# Paired replacements in an antibody Fv against a DUF1651 protein

The target was a DUF1651 domain-containing protein from an unclassified Synechococcus.

Target sequence: MGEAWLQQSNGPWVERFHRNPALETDSGARVMAVDRGRMVDRDEPPLLKSRSQLTLNQAREHWKARVKAGWKRVEPQW

Starting Fv, with VH and VL each numbered sequentially: VH: EVQLQQSGTVLARPGTSVKMSCKASGYTFTDDFMHWVKQRPGQGLEWIGSIDPDIGKTNYKQKFKGKAKLTAVTSASTAYMEVNSLTNEDSAVYYCTREVFFEGLDYWGQGTLVTVSA VL: DIQMTQTTSSLSASLGDRVTIGCRASQDINEVVNWYQQKPDGAVRLLIYYANRLASGVPSRFSGSGSGTHFSLTISNLEQEDIGTYFCHQDYGFTHTFGSGTKLEIK

Structure prediction before any mutation:
Amino acid sequence: MGEAWLQQSNGPWVERFHRNPALETDSGARVMAVDRGRMVDRDEPPLLKSRSQLTLNQAREHWKARVKAGWKRVEPQW
Amino acid sequence: EVQLQQSGTVLARPGTSVKMSCKASGYTFTDDFMHWVKQRPGQGLEWIGSIDPDIGKTNYKQKFKGKAKLTAVTSASTAYMEVNSLTNEDSAVYYCTREVFFEGLDYWGQGTLVTVSA
Amino acid sequence: DIQMTQTTSSLSASLGDRVTIGCRASQDINEVVNWYQQKPDGAVRLLIYYANRLASGVPSRFSGSGSGTHFSLTISNLEQEDIGTYFCHQDYGFTHTFGSGTKLEIK
């Protein structure tokens, strides 16, 4: 499936980590994307606030930093 | 189909070096980290280190820094590990294995047996 | 380094049994624990990732649980093909560690 989601433990932020199909093999190093969304209402999907394009190594570092900060893996939010 | 094909059994003398290979197929070699794992006879699994095959960046368990060297040749979709200054403690099966970013180490090579004897 | 402790080194059970294998981390590792099966011929297979998520192609009789420092792998309805050694593995830090393994034998 190529995607995974993290939810901030004590805050409104959700991040989606996924492969960037437009940059998979031909663009070189930045093959990953992180979409950052903010929870606004409990009954609505998060609002997308930013997208970052990352190298494989940068995405792994970001993921590990979030997990270390207590973010939890969750099901897709949008 | 993802496959990791490792080089064959090595018989080596103490004090020498061995370089073993792990040829990947069935996926884009530069998309995923490659890891190496050691298993001595009758023992458990011990992580050696990993390489980002796109940029060559490595990460090693402390005891293997300077002992093992990980490299990758992207044009050949092949990762390599060299173990230097061999002793009897280096006699083991060595596995290469692919890290799927969010799903652990999902595909493993068949292992390379290294036997060090005088 | 984060130590992963499997206190049970071997386990003997009968076909059809439910077996639980434990693993403890030396610190809180969130849920970043994976489980592997090594067959007697040496072949290694990912079973469970991120504590409780079933890897592709793995029978549903395998399940994982736990969080923080205590984790377990459960095999329900034990089958002959389940013979092997089971390892837990932490991927929380940038270095990786495995438990010492639990060998499963079937009577």
């Amino acid at each position: 499936m190529g995607e995974a989601w993290l939810q901030q433990s004590n805050g409104p932020w959700v991040e989606r980590f996924h492969r960037n199909p437009a940059l998979e093999t031909d663009s070189g190093a930045r093959v990953m994307a992180v979409d950052r969304g903010r929870m606004v209402d409990r009954d609505e999907p998060p609002l997308l606030k930013s997208r970052s394009q990352l190298t494989l190594n940068q995405a792994r570092e970001h993921w590990k930093a979030r997990v270390k900060a207590g973010w939890k893996r969750v099901e897709p939010q949008w | 189909e993802v496959q990791l094909q490792q080089s064959g059994t090595v018989l080596a003398r103490p004090g020498t070096s061995v370089k073993m290979s792990c040829k990947a197929s069935g996926y884009t070699f530069t998309d995923d980290f490659m890891h190496w794992v050691k298993q001595r006879p009758g023992q458990g699994l011990e992580w050696i280190g990993s390489i980002d095959p796109d940029i060559g960046k490595t990460n090693y368990k402390q005891k293997f820094k300077g002992k093992a060297k990980l490299t990758a040749v992207t044009s050949a979709s092949t990762a390599y590990m060299e173990v230097n200054s061999l002793t009897n403690e280096d006699s083991a099966v060595y596995y290469c294995t692919r890290e799927v970013f969010f799903e652990g180490l999902d595909y493993w090579g068949q292992g390379t047996l290294v036997t060090v004897s005088a | 380094d984060i130590q992963m402790t499997q206190t049970t080194s071997s386990l003997s059970a009968s076909l059809g049994d439910r077996v639980t294998i434990g693993c403890r981390a030396s610190q809180d590792i969130n849920e970043v624990v994976n489980w592997y099966q090594q067959k007697p011929d040496g072949a290694v297979r990912l079973l469970i990732y991120y504590a409780n998520r079933l890897a592709s192609g793995v029978p549903s009789r395998f399940s994982g649980s736990g969080s923080g420092t205590h984790f377990s792998l459960t095999i329900s309805n034990l089958e002959q093909e389940d013979i092997g050694t089971y390892f837990c593995h932490q991927d929380y830090g940038f270095t990786h560690t495995f438990g010492s393994g639990t060998k499963l034998e079937i009577k």

All structures and binding outcomes described here were computed predictions, not measurements.

## 1. VH positions 30 and 55

The first mutant had tyrosine in place of VH Thr30, which grazed target Leu56, and glutamine in place of VH Ile55, which had no consistent contact. Predicted affinity rose. Tyr30 lay against target Val31 and Gln55 brushed target Ala29 and Thr55, while VL Phe94 lost touch with target Glu61. Longer reach may have helped, although neither replacement could be credited alone. This mutant became the parent sequence.

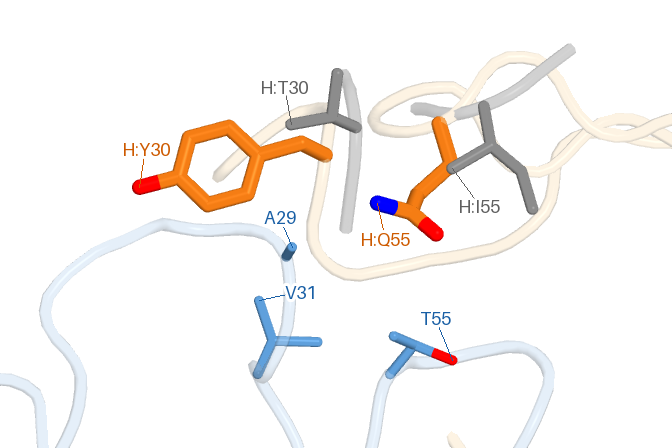
VH Thr30 to tyrosine and Ile55 to glutamine near target Ala29, Val31 and Thr55, with old side chains gray, new ones orange and target residues blue. Here and below, any dashes link polar atoms that lie close in one sampled model; the description keeps to bonds found in a majority of the models.

## 2. VH positions 35 and 99

Glutamine was put in place of VH His35, and alanine in place of VH Glu99. Both original residues engaged target Arg60, by a hydrogen bond and a salt bridge respectively. Predicted affinity fell sharply, and no reliable complex was modelled. Removing the carboxylate probably left the arginine without a countercharge.

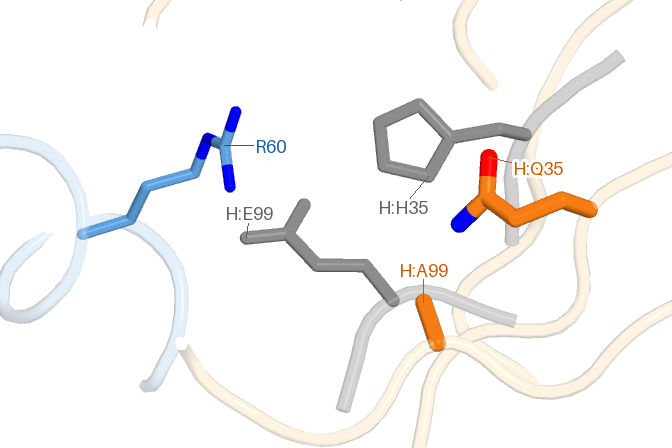
VH Glu99 to alanine and His35 to glutamine, with target Arg60.

## 3. VH position 102 and VL position 92

This mutant carried leucine in place of VH Phe102 and alanine in place of VL Tyr92. The phenylalanine contacted target Phe17, Met32, Ala59, Arg60 and Trp63, while the tyrosine covered target Val67 and Lys68. A large decrease in predicted affinity followed. The binding orientation was uncertain, plausibly because smaller side chains could not fill the space of either ring.

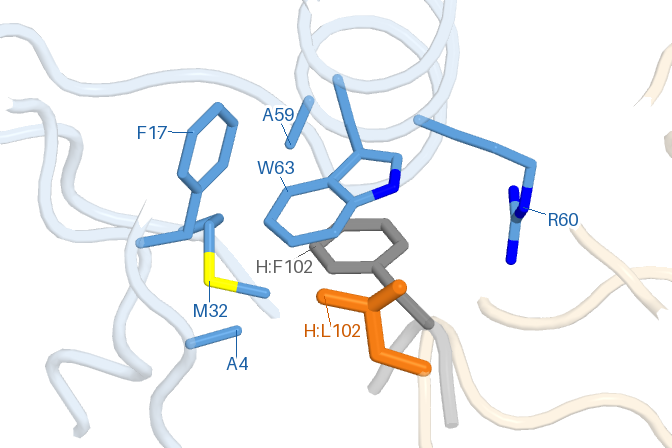
VH Phe102 to leucine, with target Phe17, Met32, Arg60 and Trp63.

## 4. VH position 33 and VL position 50

Methionine was introduced in place of both VH Phe33, which rested against target Leu56, Asn57 and Arg60, and VL Tyr50, which met target Trp63 and Arg73. Predicted affinity decreased markedly. VH Met33 kept only Arg60, and VL Met50 merely grazed Arg73. Flexible chains appeared to be poor substitutes for flat rings, despite a new hydrogen bond from VL Arg53 to the target Arg73 backbone.

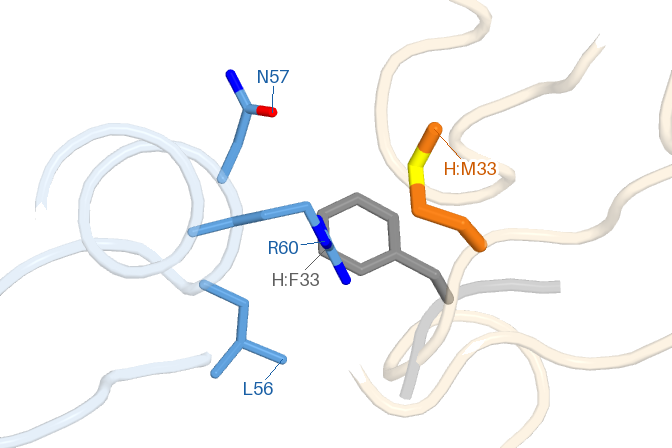
VH Phe33 to methionine, with target Leu56, Asn57 and Arg60.

## 5. VH position 50 and VL position 50

The replacements were arginine in place of VH Ser50, a hydrogen-bond partner of target Arg60, and lysine in place of VL Tyr50, beside target Trp63 and Arg73. Predicted affinity fell steeply, with no dependable placement of the Fv. Each replacement put positive charge near a target arginine, so repulsion may have compounded the loss of the ring.

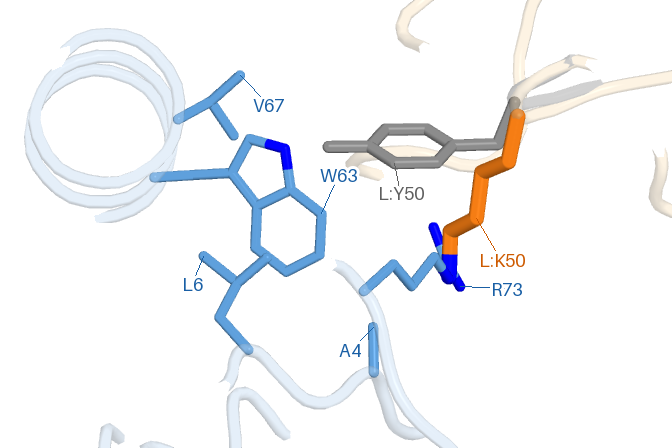
VL Tyr50 to lysine, overlaid on the parent's pose, with target Trp63, Val67 and Arg73.

## 6. VH positions 99 and 102

Tyrosine stood in place of VH Glu99, the salt-bridge partner of target Arg60, and proline in place of VH Phe102. Besides its hydrophobic contacts, Phe102 made a backbone hydrogen bond to target Arg73. The mutant showed a large fall in predicted affinity and no well-defined complex. Tyrosine lacked the negative charge, and proline probably both reduced contact and constrained CDR-H3.

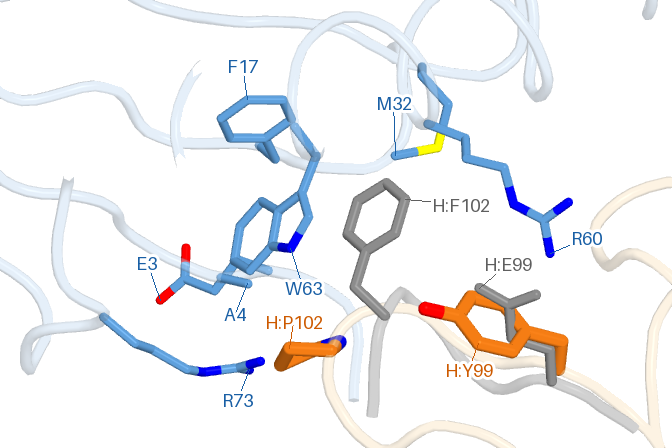
VH Phe102 to proline and Glu99 to tyrosine, overlaid on the parent's pose, with target Arg60, Trp63 and Arg73.

## 7. VH positions 54 and 102

Proline in place of VH Phe102, the ring between target Phe17, Met32 and Trp63, was next paired with tryptophan in place of VH Asp54, which skimmed target Ala29. Predicted affinity decreased. Trp54 spread over target Gly28, Ala29 and Arg30, but Pro102 reached only target Ala4 and Trp63. VH Asp31 and Asp32 also released target Arg19, and VH Phe101 left target Phe17. The added peripheral contact apparently did not offset these losses.

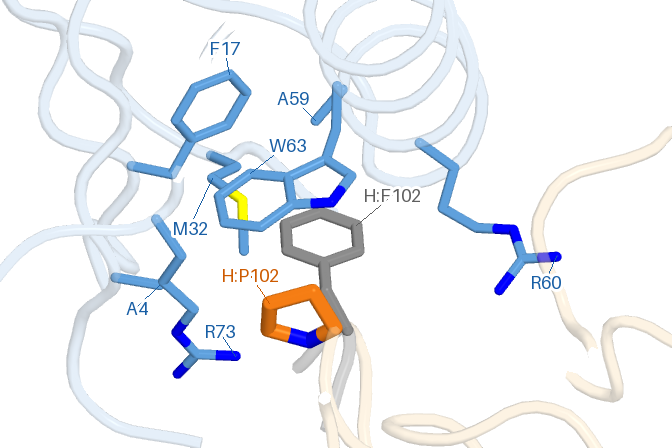
VH Phe102 to proline, with target Ala4, Phe17, Met32 and Trp63.

## 8. VL positions 49 and 50

This mutant had proline in place of VL Tyr49, a framework residue in slight contact with target Arg73, and valine in place of VL Tyr50, which lay against target Trp63 and Arg73. Predicted affinity fell substantially, and the docking was unresolved. Valine was probably too small to span that surface, and proline may have distorted the start of CDR-L2.

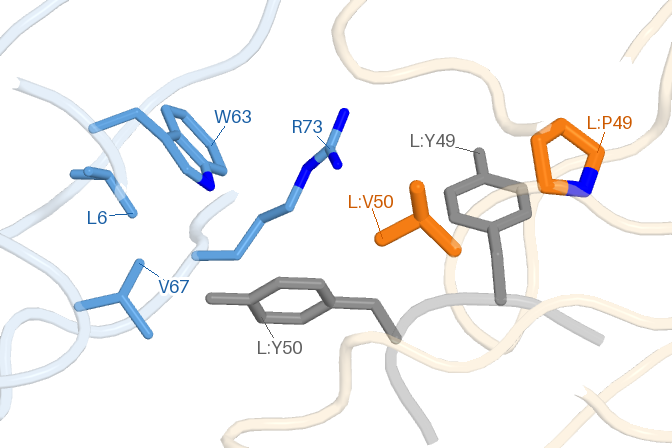
VL Tyr50 to valine and Tyr49 to proline, with target Trp63, Val67 and Arg73.

## 9. VH position 99 and VL position 50

Aspartate was tested in place of VH Glu99, which paired with target Arg60, together with leucine in place of VL Tyr50, the neighbor of target Trp63 and Arg73. The decrease in predicted affinity was large, and no trustworthy structure emerged. Preserving charge and hydrophobicity was not enough: aspartate may have been too short, or the aromatic ring may have been needed.

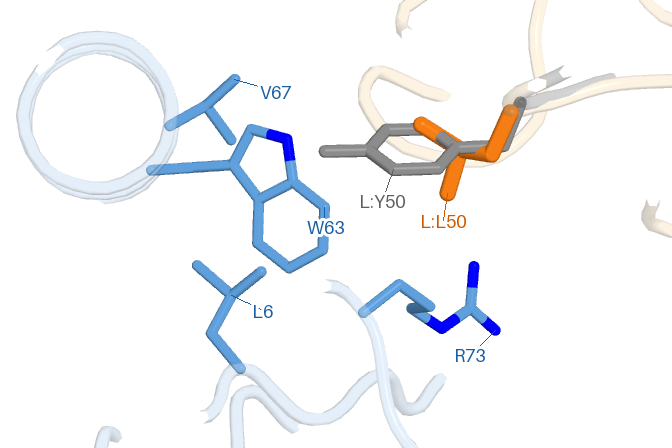
VL Tyr50 to leucine, with target Trp63, Val67 and Arg73.

## 10. VH position 35 and VL position 92

Glutamate was put in place of VH His35, which hydrogen-bonded to target Arg60, and aspartate in place of VL Tyr92, which covered target Val67 and Lys68. Predicted affinity fell sharply, leaving the binding mode unclear. Although both acids were near basic target residues, glutamate may have repelled VH Glu99, and aspartate offered little surface to the valine.

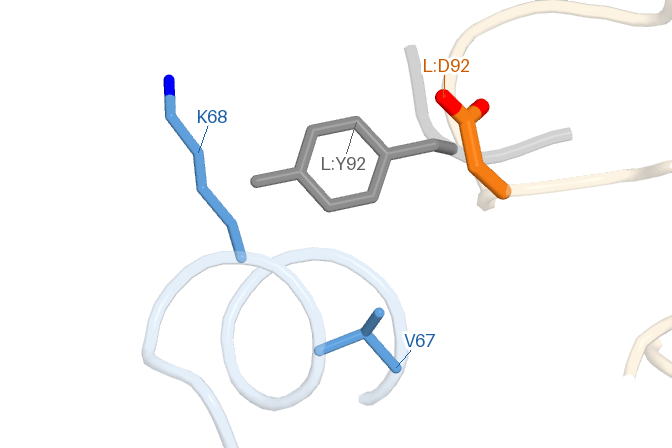
VL Tyr92 to aspartate, with target Val67 and Lys68.

## 11. VH position 103 and VL position 30

Tryptophan appeared in place of both VH Glu103 and VL Asn30. The glutamate formed a salt bridge with target Arg73, and the asparagine hydrogen-bonded to target Lys72 and the backbone of Val67 and Trp71. Predicted affinity decreased greatly, and the Fv had no convincing placement. Bulky indoles were unlikely to reproduce these polar interactions.

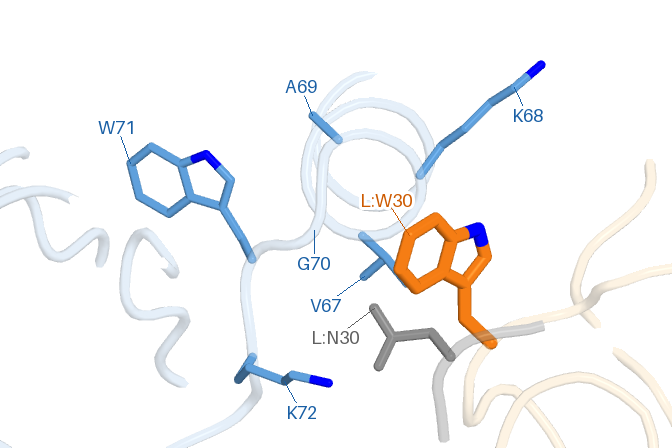
VL Asn30 to tryptophan, with target Val67, Trp71 and Lys72.

## 12. VH positions 30 and 102

The mutant combined glutamate in place of VH Tyr30, which touched target Val31, with glutamine in place of VH Phe102, which contacted the patch around target Met32 and Trp63. Predicted affinity fell. Glu30 formed a salt bridge with target Arg30, and Gln102 hydrogen-bonded to target Trp63 but no longer reached Phe17, Met32, Ala59 or Arg60. The bonds from VH Asp32 to target Arg19 and from VL Asn30 to target Trp71 also disappeared. The new polar contacts seemed insufficient to make up for these and the ring.

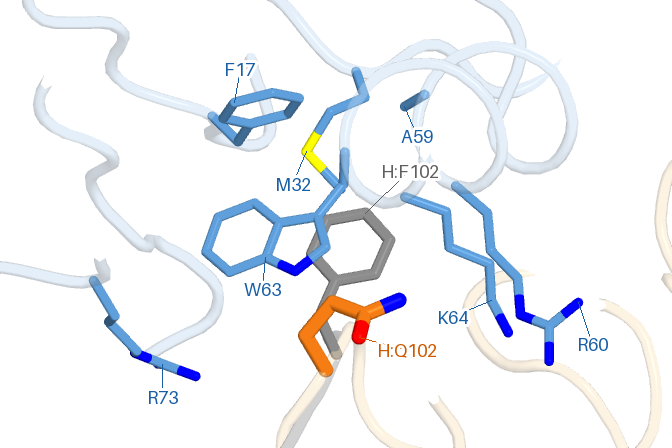
VH Phe102 to glutamine, with target Phe17, Met32, Arg60 and Trp63.

## 13. VH positions 32 and 33

Tyrosine was introduced in place of VH Asp32, the salt-bridge partner of target Arg19, and tryptophan in place of VH Phe33, which lay along target Leu56, Asn57 and Arg60. Predicted affinity increased substantially, and the Fv shifted on the target. Tyr32 rested on target Met1 and hydrogen-bonded to its backbone. Trp33 kept the Arg60 contact and hydrogen-bonded to target Asn57, as VH Asp52 now did too. VH Phe102 gained target Met1, while VH Phe101 left target Phe17 and VL Asp91 lost its bond to target Lys64.

Rings that could also donate hydrogen bonds probably suited this partly polar surface, though their separate contributions were unknown. This mutant became the parent sequence.

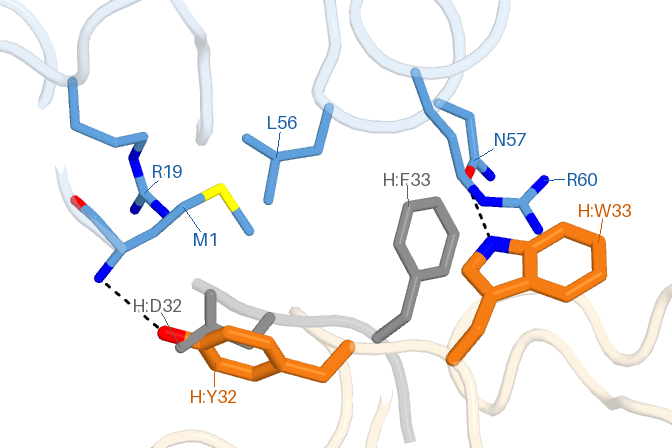
VH Phe33 to tryptophan and Asp32 to tyrosine, with target Met1, Arg19, Asn57 and Arg60.

## 14. VH position 32 and VL position 53

This mutant carried glutamate in place of VH Tyr32, which engaged target Met1, and lysine in place of VL Arg53, which lay against target Arg73 and paired with Glu75. Predicted affinity fell steeply. Lys53 preserved those interactions, but Glu32 found no stable partner, and VL Tyr50 lost a hydrogen bond to target Trp63. New salt bridges to target Glu61 and Lys64 did not compensate. The contacts pointed toward the loss of Tyr32 without proving it responsible.

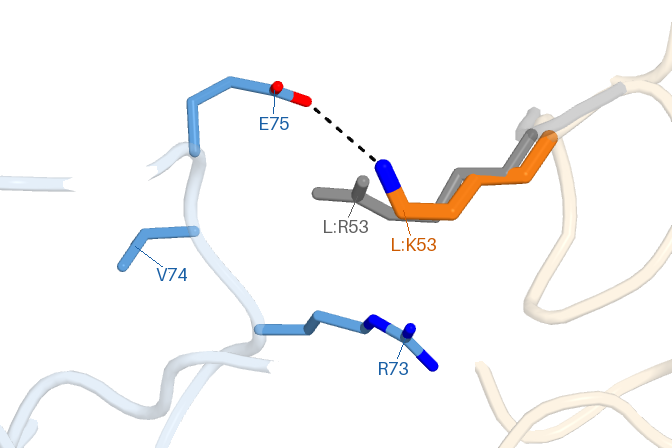
VL Arg53 to lysine, with target Arg73, Val74 and Glu75.

## 15. VH positions 52 and 101

Glutamate stood in place of VH Asp52, which hydrogen-bonded to target Asn57, and leucine in place of VH Phe101, which contacted target Met32, Ala59, Arg60 and Trp63. A marked decrease in predicted affinity resulted. Glu52 made no lasting contact, and Leu101 retained only Arg60. VH Trp33 lost its hydrogen bond to target Asn57, and VL Tyr50 left target Trp63. Even conservative replacements appeared to upset a fit that depended on length and shape.

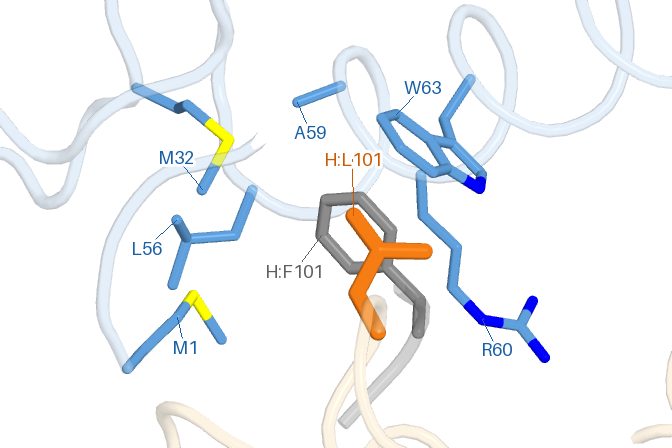
VH Phe101 to leucine, with target Met32, Ala59, Arg60 and Trp63.

## 16. VH position 52 and VL position 53

Glycine in place of VH Asp52, the partner of target Asn57, accompanied lysine in place of VL Arg53, beside target Arg73 and Glu75. Predicted affinity decreased sharply, and no reliable complex was obtained. Glycine could not supply the side-chain hydrogen bond, but lysine could not be cleared, since both mutants containing it fared poorly.

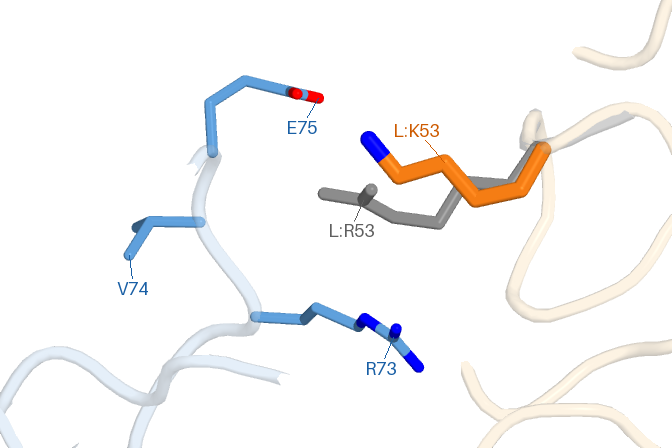
VL Arg53 to lysine, overlaid on the parent's pose, with target Arg73, Val74 and Glu75.

## 17. VH position 33 and VL position 53

The replacements were glutamine in place of VH Trp33, which engaged target Asn57 and Arg60, and methionine in place of VL Arg53, which met target Arg73 and Glu75. Predicted affinity fell by a wide margin. Gln33 hydrogen-bonded to Arg60 instead of Asn57, and Met53 touched Arg73 without a salt bridge to Glu75. VH Phe102 and VL Tyr50 also lost hydrogen bonds. Losing the ring and the charge pair probably outweighed any relief of repulsion from target Arg73.

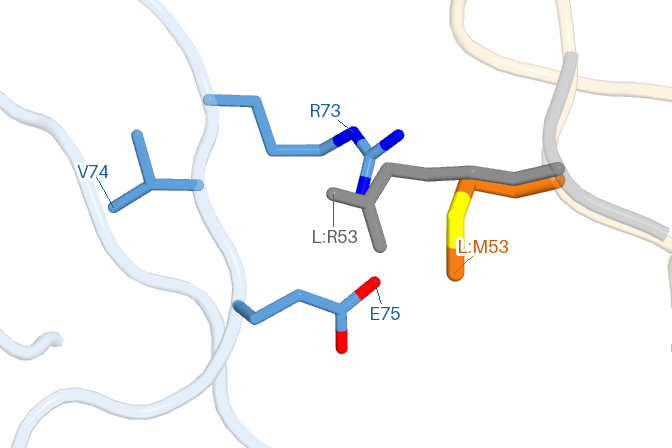
VL Arg53 to methionine, with target Arg73, Val74 and Glu75.

## 18. VH position 33 and VL position 53

Lysine was put in place of VH Trp33, next to target Asn57 and Arg60, and tyrosine in place of VL Arg53, the partner of target Glu75. The fall in predicted affinity was large, and the orientation was undetermined. Lysine probably set a like charge against Arg60, while tyrosine could not form the salt bridge.

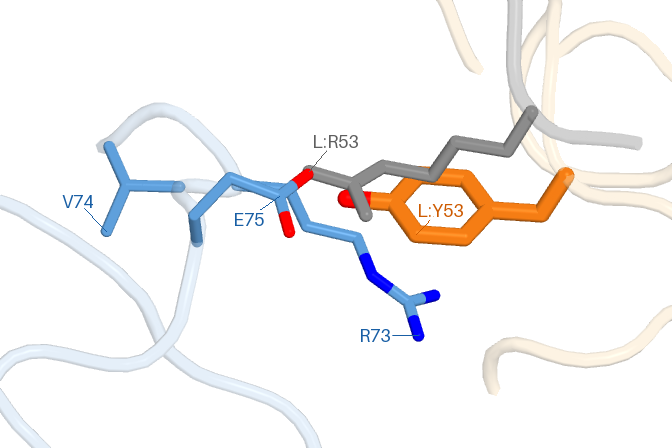
VL Arg53 to tyrosine, with target Arg73, Val74 and Glu75.

## Final design and interface preferences

Mutant 13 was the best design, carrying VH Tyr30, Tyr32, Trp33 and Gln55. Its predicted affinity was far above that of the starting Fv, and its interface was modelled with moderate confidence.

Final sequence: VH: EVQLQQSGTVLARPGTSVKMSCKASGYTFYDYWMHWVKQRPGQGLEWIGSIDPDQGKTNYKQKFKGKAKLTAVTSASTAYMEVNSLTNEDSAVYYCTREVFFEGLDYWGQGTLVTVSA VL: DIQMTQTTSSLSASLGDRVTIGCRASQDINEVVNWYQQKPDGAVRLLIYYANRLASGVPSRFSGSGSGTHFSLTISNLEQEDIGTYFCHQDYGFTHTFGSGTKLEIK

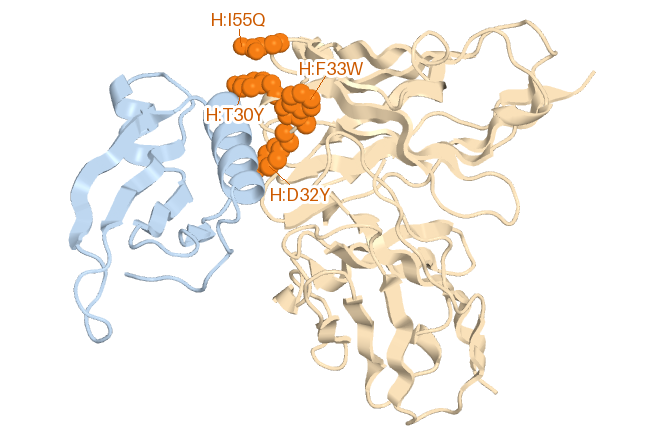
The final complex, with the target pale blue, the Fv pale orange and the side chains that differ from the start as orange spheres.

Because replacements were always paired, preferences at single positions remained inferences. The predictions favored aromatic side chains over the target helix spanning Leu56 to Lys68: VH Trp33 at Asn57 and Arg60, VH Phe101 and Phe102 around Trp63, VL Tyr50 at Trp63 and Arg73, and VL Tyr92 at Val67 and Lys68. VH Tyr32 extended this coverage to target Met1.

Around these rings, the predictions favored polar partners of the right length and charge: VH Glu99 for target Arg60, VH Asp52 for target Asn57, VL Asn30 for the target Val67 to Lys72 segment, and VL Arg53 for target Glu75. They disfavored exchanging the rings for aliphatic or polar side chains, adding positive charge near target Arg60 or Arg73, and introducing proline at VH 102 or VL 49.